# Side-chain replacements in an antibody Fv against a bacterial DUF2147 domain-containing protein

The binder covered a patch of strands and an adjoining loop on a bacterial DUF2147 domain-containing protein. The loop offered leucines, isoleucines and exposed backbone, while the strands carried a hydrophobic patch bordered by charged and polar side chains.

Target sequence: MRNFLTTIVLVLAVSLSAHAQSIVGKWKTIDDSTGKEKSIVEIYEKDGKYYGQVKKLLNPSKPNPKCDNCEGDEKGKPIEGLVIIKDLQKKGSEYTGGKITDPESGKQYKCTVKLNGKDKLDVRGYIGLSLIGRTQTWKKAD

Starting Fv: VH: QITLKESGPTLVKPTQTLTLTCTVSGFSLTKQNVNWIRQPPGKALEWLGVIEESGRKFYNAAFMSRLTITKDNSKNQVVLTMNNMDPVDTATYYCARVGDGSFFLTIAYWGQGTLVTVSS VL: DIQMTQSPSSLSASVGDRVTITCKASQDVDFAFAWYQQKPGKAPKLLIYDATTRHTGVPDRFSGSGYGTDFTFTISSLQPEDIATYFCQQDYNVPYTFGQGTKLEIK

The two are predicted to dock like this:
Amino acid sequence: MRNFLTTIVLVLAVSLSAHAQSIVGKWKTIDDSTGKEKSIVEIYEKDGKYYGQVKKLLNPSKPNPKCDNCEGDEKGKPIEGLVIIKDLQKKGSEYTGGKITDPESGKQYKCTVKLNGKDKLDVRGYIGLSLIGRTQTWKKAD
Amino acid sequence: QITLKESGPTLVKPTQTLTLTCTVSGFSLTKQNVNWIRQPPGKALEWLGVIEESGRKFYNAAFMSRLTITKDNSKNQVVLTMNNMDPVDTATYYCARVGDGSFFLTIAYWGQGTLVTVSS
Amino acid sequence: DIQMTQSPSSLSASVGDRVTITCKASQDVDFAFAWYQQKPGKAPKLLIYDATTRHTGVPDRFSGSGYGTDFTFTISSLQPEDIATYFCQQDYNVPYTFGQGTKLEIK
Repeated sequence: MRNFLTTIVLVLAVSLSAHAQSIVGKWKTIDDSTGKEKSIVEIYEKDGKYYGQVKKLLNPSKPNPKCDNCEGDEKGKPIEGLVIIKDLQKKGSEYTGGKITDPESGKQYKCTVKLNGKDKLDVRGYIGLSLIGRTQTWKKAD
Repeated sequence: QITLKESGPTLVKPTQTLTLTCTVSGFSLTKQNVNWIRQPPGKALEWLGVIEESGRKFYNAAFMSRLTITKDNSKNQVVLTMNNMDPVDTATYYCARVGDGSFFLTIAYWGQGTLVTVSS
Repeated sequence: DIQMTQSPSSLSASVGDRVTITCKASQDVDFAFAWYQQKPGKAPKLLIYDATTRHTGVPDRFSGSGYGTDFTFTISSLQPEDIATYFCQQDYNVPYTFGQGTKLEIK
């Protein structure tokens, strides 16, 4: 009698325990003054860096608003489709070194991003060297 | 309807400790930073420090050795403590917060201010 | 600390005039720069932030320009209610610092 057994394989299924959460995905942004959902931003990775693109405006004040105050090639382009987060790099539990554009003012701020639990994202903006900043919390979109 | 109001003593003797309380309304201290700024009579404004929504603090190095900022989120209060007061610390003291908006980092809402006189 | 130097220290102009105030930072502050109005006995009022952006409710006769170290504040047509002291601020690095002010009077 030969008992060959083999093994399986693996099971690699084990990898599941690495449900490492990532900032990649779709997030609902919140208007700080009203508390209402403002847009859906998709964060994606490209070449080791992370970017955020406005996929949808949820309550725009006018049809097809544009980034009239943006600089360079982004000036006058629709806010839907705009890449507002650029160049984040993962460093431990935080994503740093990036920039975020406010589409209304066209200004770019330094940006860091961190997961906050399973379904929230803390997006911190600041300017200069002060490290004093302001954090928004975005919610995962489904 | 956003307000900040400073309260505390208006006269302090040299070497005493000043304690000022900023009572806020119309917003949550868990979501907004609060700054302290002072203005000596006839002189420029001086930024003293900030307490962030998280409770993290930054102080002007010129005052750091004698300055403490704390807060109580449930009481809507931010407290400035400044030790070893001197007549040169005579000023109007303001608490203030940044404006509304995404990453609005500039102070826009100010309390009415309180004049603190330091003299014998 | 970043020093903020305003010019002029005082200014007198007529209703309807264009008024220009300048501010120089001792170091590059990018666009982390603001202009305030302060009337006697009152707290400052924010007019311009991020160098060029008018704060909500500020009339469009007020404007700011500049980047880096040299900043300009303009009132395009002076009104009687614009009598005040105006001053600049940088929020690029702590401590945040303010200019000494420009006292504006109407002839």

Numbering ran sequentially along each chain. At the start, heavy-chain F103 in CDR-H3 lay across the target's strands, and residues from both antibody chains surrounded target I132 in the loop. Heavy-chain E52 paired with target R124, and the CDR-H3 backbone hydrogen-bonded to target R134.

All structures and binding changes were computed, and none was checked by measurement. Each replacement was made in, and compared with, the best design so far, called the working design.

## 1. Heavy-chain E53->Q

In the E53->Q variant, predicted recognition of the target was intact. This CDR-H2 glutamate had only grazed target R124 and T135, and glutamine grazed T135 alone, so the charge seemed to contribute little. The working design kept E53.

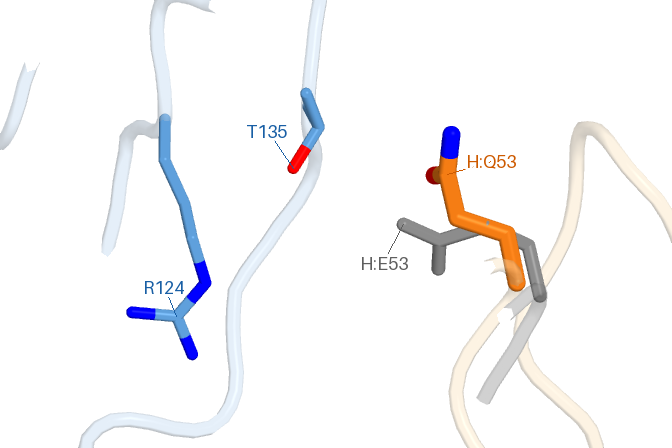
Heavy-chain E53->Q, with the old side chain gray, the new one orange, and target R124 and T135 blue. Only one of the repeated predictions is pictured each time, with dashes for its possible hydrogen bonds; a bond that most other predictions lack is treated as absent in the text.

## 2. Heavy-chain F58->Y

Per the model, F58->Y probably did not alter affinity. The CDR-H2 ring lost contact with target L131 but stayed against I132, suggesting that either aromatic residue could cover this part of the loop. F58 was retained.

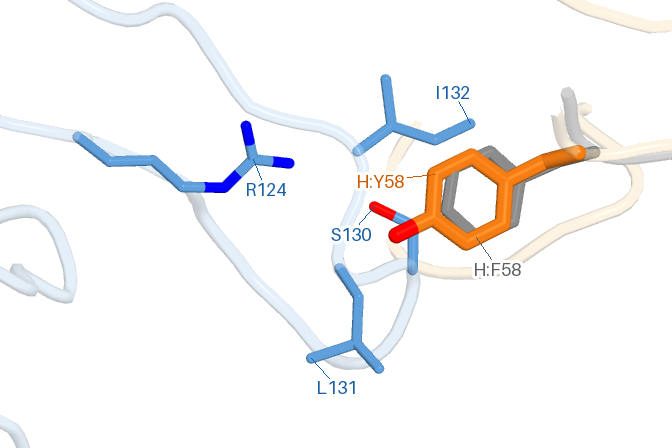
Heavy-chain F58->Y with target L131 and I132.

## 3. Heavy-chain D100->R

The bottom line on D100->R was no clear change in predicted binding. Both CDR-H3 residues touched target S33, and arginine added a hydrogen bond to its backbone. Hydrogen bonds lost elsewhere, to target G133 and Q136, may have offset that gain. D100 stayed.

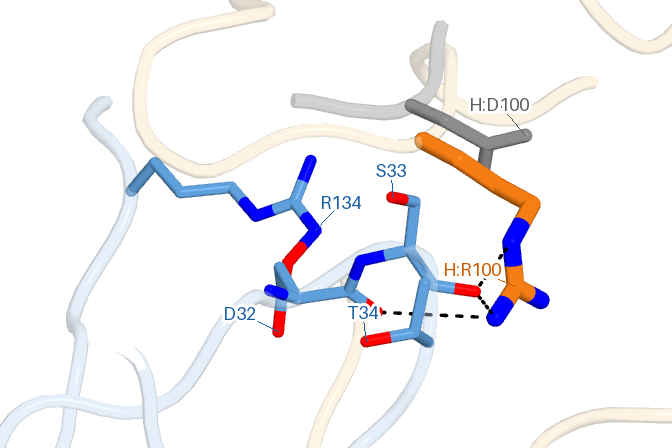
Heavy-chain D100->R with target D32, S33 and T34.

## 4. Heavy-chain L105->I

Bearing L105->I, the binder was predicted to bind with about the same strength. Leucine in CDR-H3 had touched target Y126, I127, G133 and R134, whereas isoleucine reached only G133. Hydrophobic character perhaps mattered more than exact fit. L105 was kept.

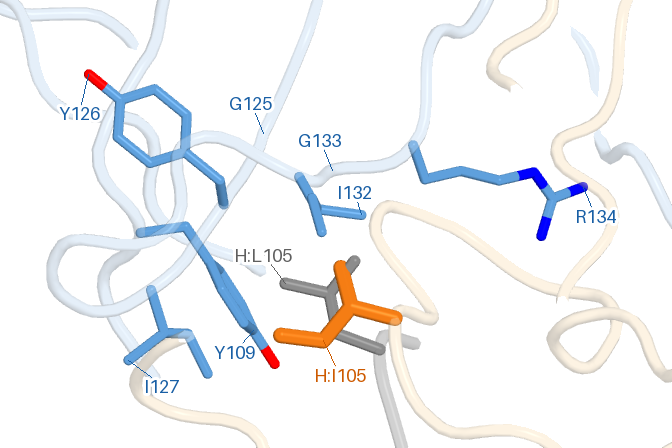
Heavy-chain L105->I with target Y126, I127, G133 and R134.

## 5. Light-chain N93->S

The computed binding verdict on N93->S was steady. The CDR-L3 asparagine had rested against target L129, while the shorter serine only brushed L129 and S130. That packing appeared dispensable, and the working design was unchanged.

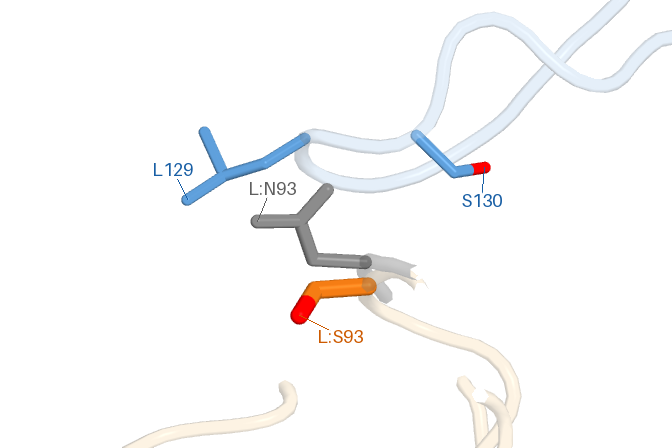
Light-chain N93->S with target L129 and S130.

## 6. Heavy-chain G101->A

When the binder took on G101->A, its modelled engagement was preserved. This CDR-H3 position hydrogen-bonded to target R134 through its backbone, and the bond survived the added methyl group. Alanine was not carried forward.

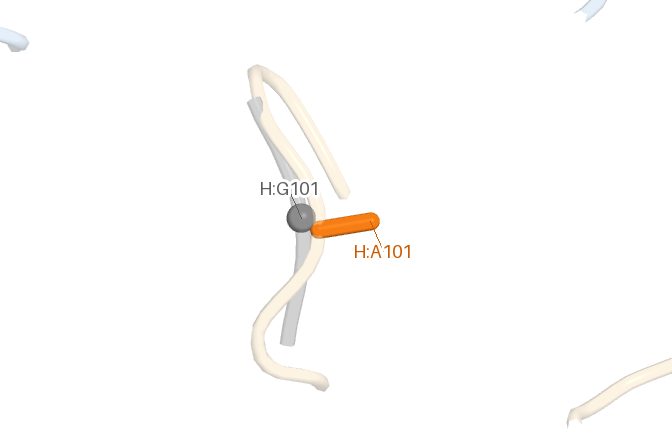
Heavy-chain G101->A, with no target residue near enough to be drawn.

## 7. Light-chain N93->H

In the N93->H variant, recognition was predicted to hold. Histidine lay against target L129 as asparagine had. Together with the serine result, this suggested a position tolerant of different sizes. N93 remained.

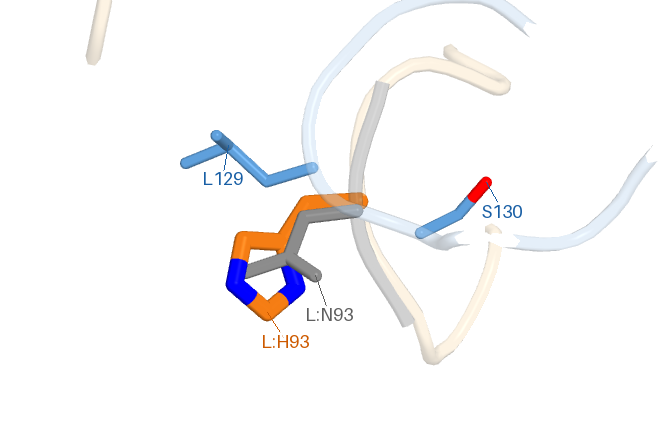
Light-chain N93->H with target L129 and S130.

## 8. Heavy-chain S102->T

According to the model, S102->T probably left affinity unchanged. Threonine kept this CDR-H3 position's hydrogen bond to target Q136 and added packing there. Heavy-chain N33 and E52 lost their bonds to the target G133 backbone, possibly cancelling the benefit. S102 stayed.

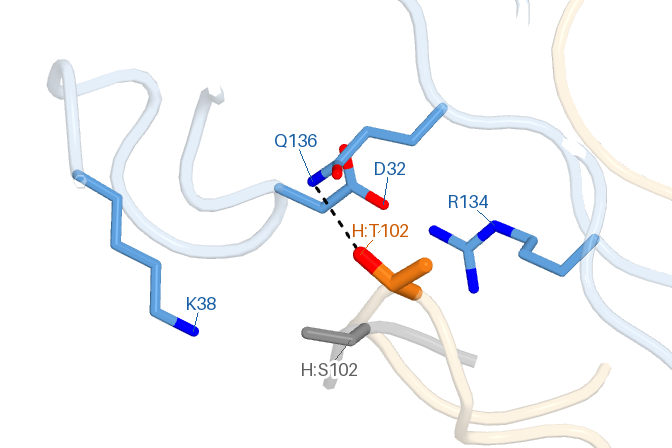
Heavy-chain S102->T with target D32, K38, R134 and Q136.

## 9. Heavy-chain S102->R

For S102->R, the bottom line was unaffected binding in the prediction. Arginine lay against target Q136 and bonded to it through the binder's backbone. Heavy-chain E53 gained a salt bridge to target R124, but heavy-chain F103 lost some strand contacts, an apparently even trade. Arginine was not adopted.

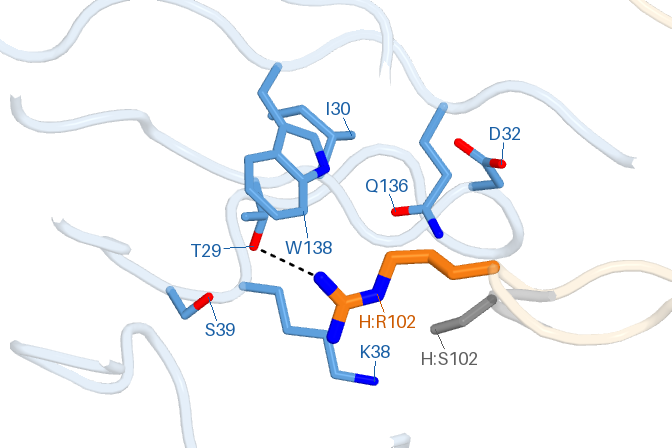
Heavy-chain S102->R with target D32, K38, Q136 and W138.

## 10. Light-chain F31->W

Bearing F31->W, the binder was predicted to bind more strongly. Phenylalanine in CDR-L1 had touched target K107 and I127, and tryptophan touched only I127, so local contacts did not explain the gain. Farther away, heavy-chain K31, E53 and F103 picked up contacts with target R134, while heavy-chain G99 lost its bond there. W31 entered the working design.

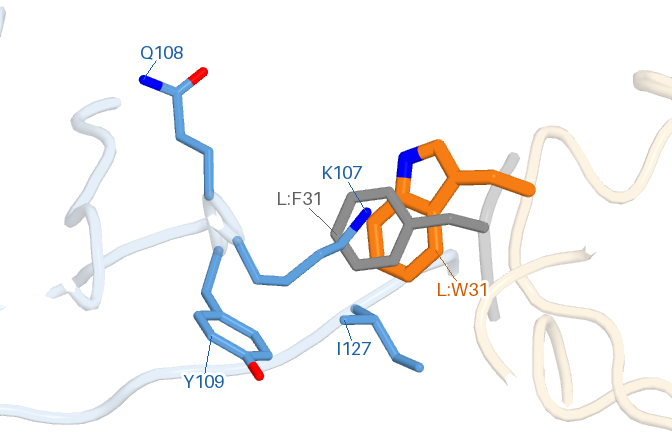
Light-chain F31->W with target K107, Y109 and I127.

## 11. Heavy-chain L105->Q

The computed verdict on L105->Q was worsened binding. In the working design, leucine contacted target Y126, I127, I132, G133 and R134, of which glutamine kept only I127. Isoleucine had also shed contacts without penalty, so the likelier cost was placing a polar amide in largely hydrophobic surroundings. L105 was retained.

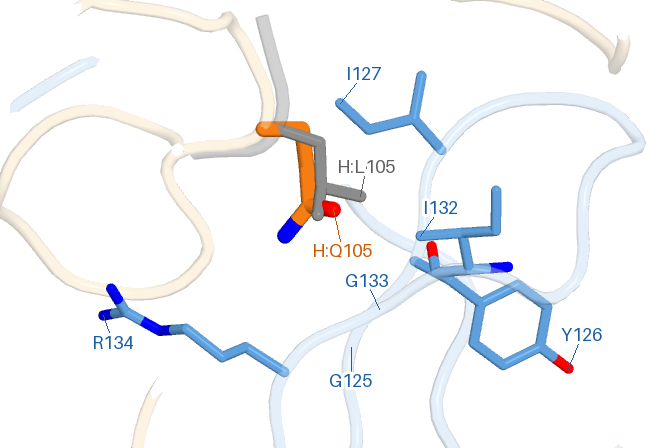
Heavy-chain L105->Q with target Y126, I127, I132, G133 and R134.

## 12. Light-chain V94->E

With V94->E, engagement was expected to be preserved. Glutamate in CDR-L3 kept valine's contacts with target S130 and I132, and added hydrogen bonds to S130 and the backbone of L131 and I132. These may only have repaid the cost of stripping water from a carboxylate. V94 stayed.

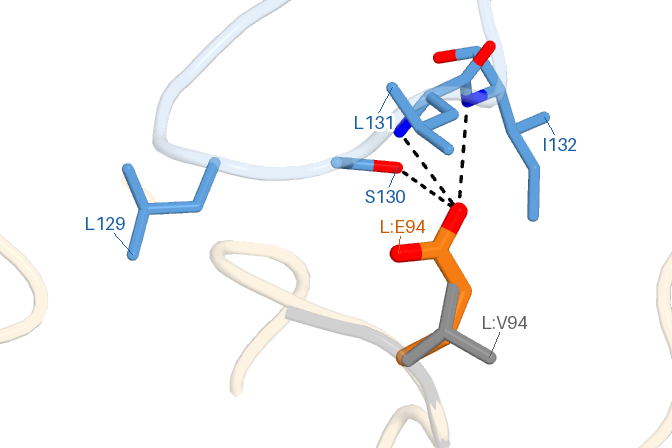
Light-chain V94->E with target S130, L131 and I132.

## 13. Light-chain Y96->F

In the Y96->F variant, predicted recognition was poorer. Both rings sat against target I132 from CDR-L3, so the contacts did not explain why losing the hydroxyl mattered. The working design kept Y96.

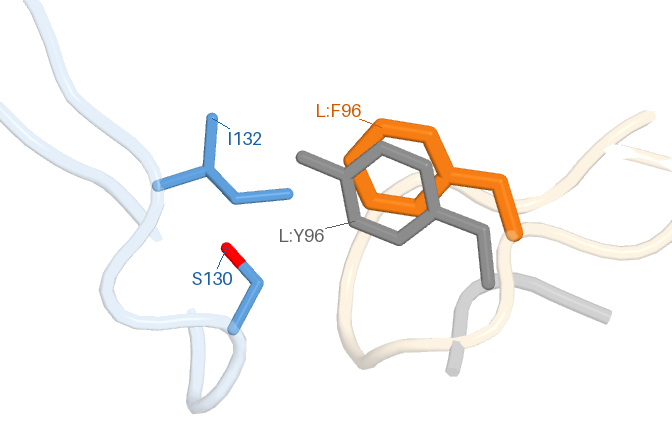
Light-chain Y96->F with target S130 and I132.

## 14. Heavy-chain E52->S

Per the model, E52->S probably lowered affinity. The CDR-H2 glutamate had formed a salt bridge with target R124 and a hydrogen bond to the G133 backbone. Serine made no lasting target contact, presumably because it lacked both reach and charge. E52 was kept.

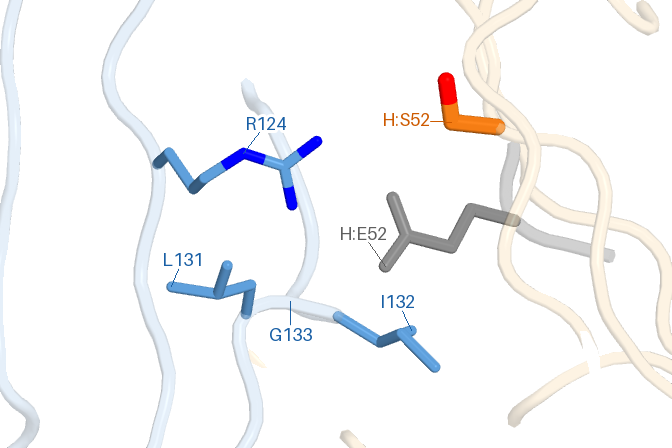
Heavy-chain E52->S with target R124 and G133.

## 15. Heavy-chain S102->P

The bottom line on S102->P was greatly improved predicted binding. In the working design, serine only skimmed the target. Proline settled against target D102 and Q136, with a backbone hydrogen bond to Q136.

Threonine and arginine had also contacted Q136 without benefit, although in an earlier background. Proline's advantage may therefore have come from reaching target D102, or from its ring holding CDR-H3 in a shape suited to binding. P102 was carried forward.

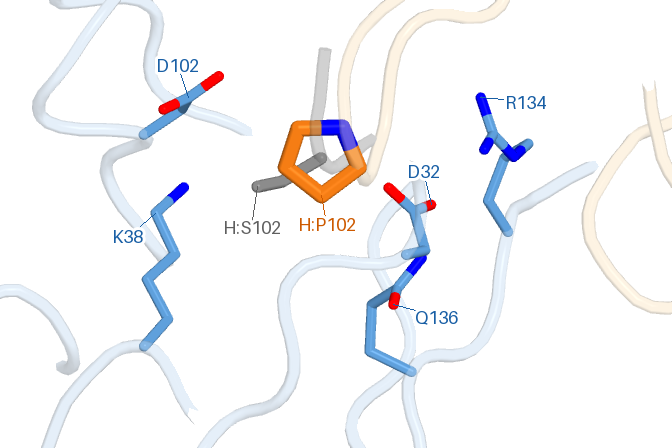
Heavy-chain S102->P with target D102, R134 and Q136.

## 16. Heavy-chain F104->S

Bearing F104->S, the binder was predicted to hold the target more strongly. Both CDR-H3 residues bonded to target R134 through their backbone, and the phenyl ring had made no packing contact with the target. Heavy-chain G99 regained its bond to R134 as heavy-chain K31 lost its own, and light-chain W31 reached target Y109. A small polar residue may have let the loop settle better. S104 joined the working design.

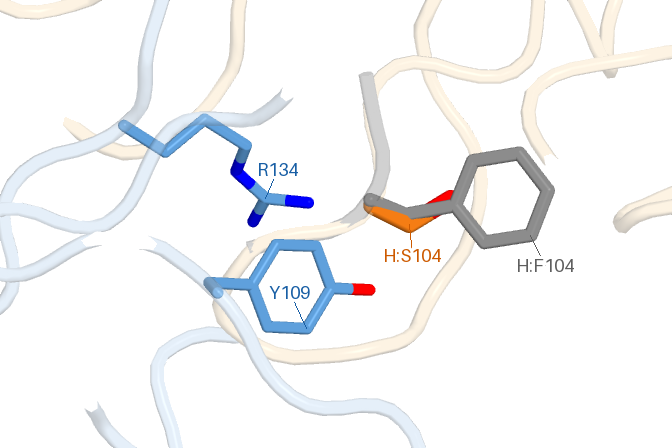
Heavy-chain F104->S with target Y109 and R134.

## 17. Light-chain W31->Q

The modelled binding verdict on W31->Q was steady. Tryptophan had covered target K107, Y109 and I127, whereas glutamine made no persistent contact. Heavy-chain contacts regained with target R134 and Y126 may have compensated, and the large ring seemed unnecessary in this background. W31 was retained.

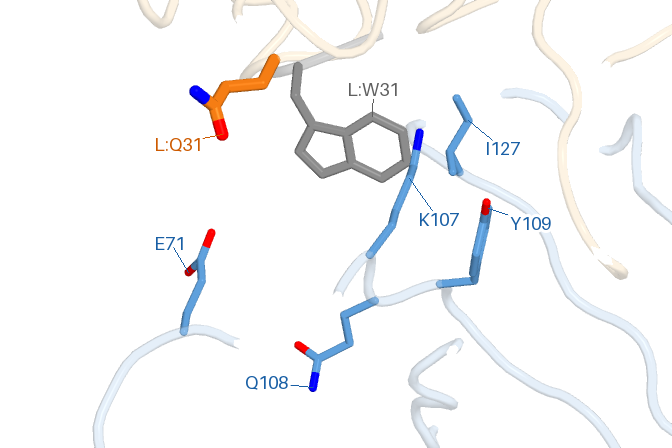
Light-chain W31->Q with target K107, Y109 and I127.

## What the predictions favored

The best design combined light-chain F31->W with heavy-chain S102->P and F104->S. Its predicted binding was far better than the start's, and its interface was modelled with confidence.

Final Fv: VH: QITLKESGPTLVKPTQTLTLTCTVSGFSLTKQNVNWIRQPPGKALEWLGVIEESGRKFYNAAFMSRLTITKDNSKNQVVLTMNNMDPVDTATYYCARVGDGPFSLTIAYWGQGTLVTVSS VL: DIQMTQSPSSLSASVGDRVTITCKASQDVDWAFAWYQQKPGKAPKLLIYDATTRHTGVPDRFSGSGYGTDFTFTISSLQPEDIATYFCQQDYNVPYTFGQGTKLEIK

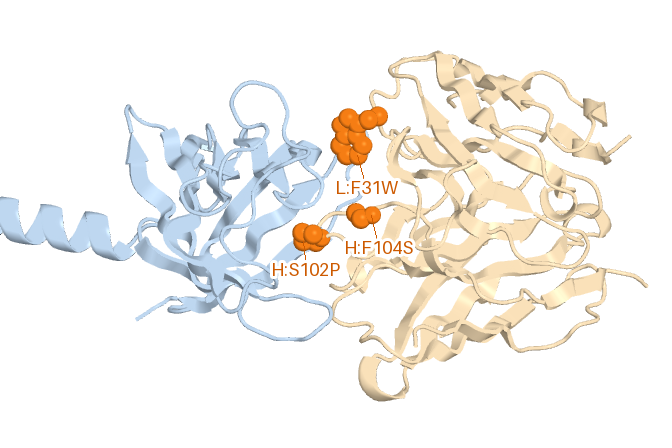
The final complex, with the target pale blue, the binder pale orange, and side chains differing from the start as orange spheres.

Over the target's strands, the predictions favored proline at heavy-chain 102 and a small serine at 104, with the CDR-H3 backbone bonding to target R134 and Q136. Between them, heavy-chain F103 covered the hydrophobic patch, though it was never varied. The predictions also favored glutamate at heavy-chain 52, facing target R124. At the target's loop, they favored a branched hydrophobic residue at heavy-chain 105 and tyrosine at light-chain 96, beside target I132.

Heavy-chain 53, 58, 100 and 101 and light-chain 93 and 94 tolerated the replacements tried. At light-chain 31, tryptophan outranked phenylalanine, but glutamine later did about as well. Added hydrogen bonds alone did not ensure a gain. The changes to avoid, by these predictions, were putting a polar residue at heavy-chain 105, trading heavy-chain E52 for a short neutral residue, and removing the hydroxyl of light-chain Y96.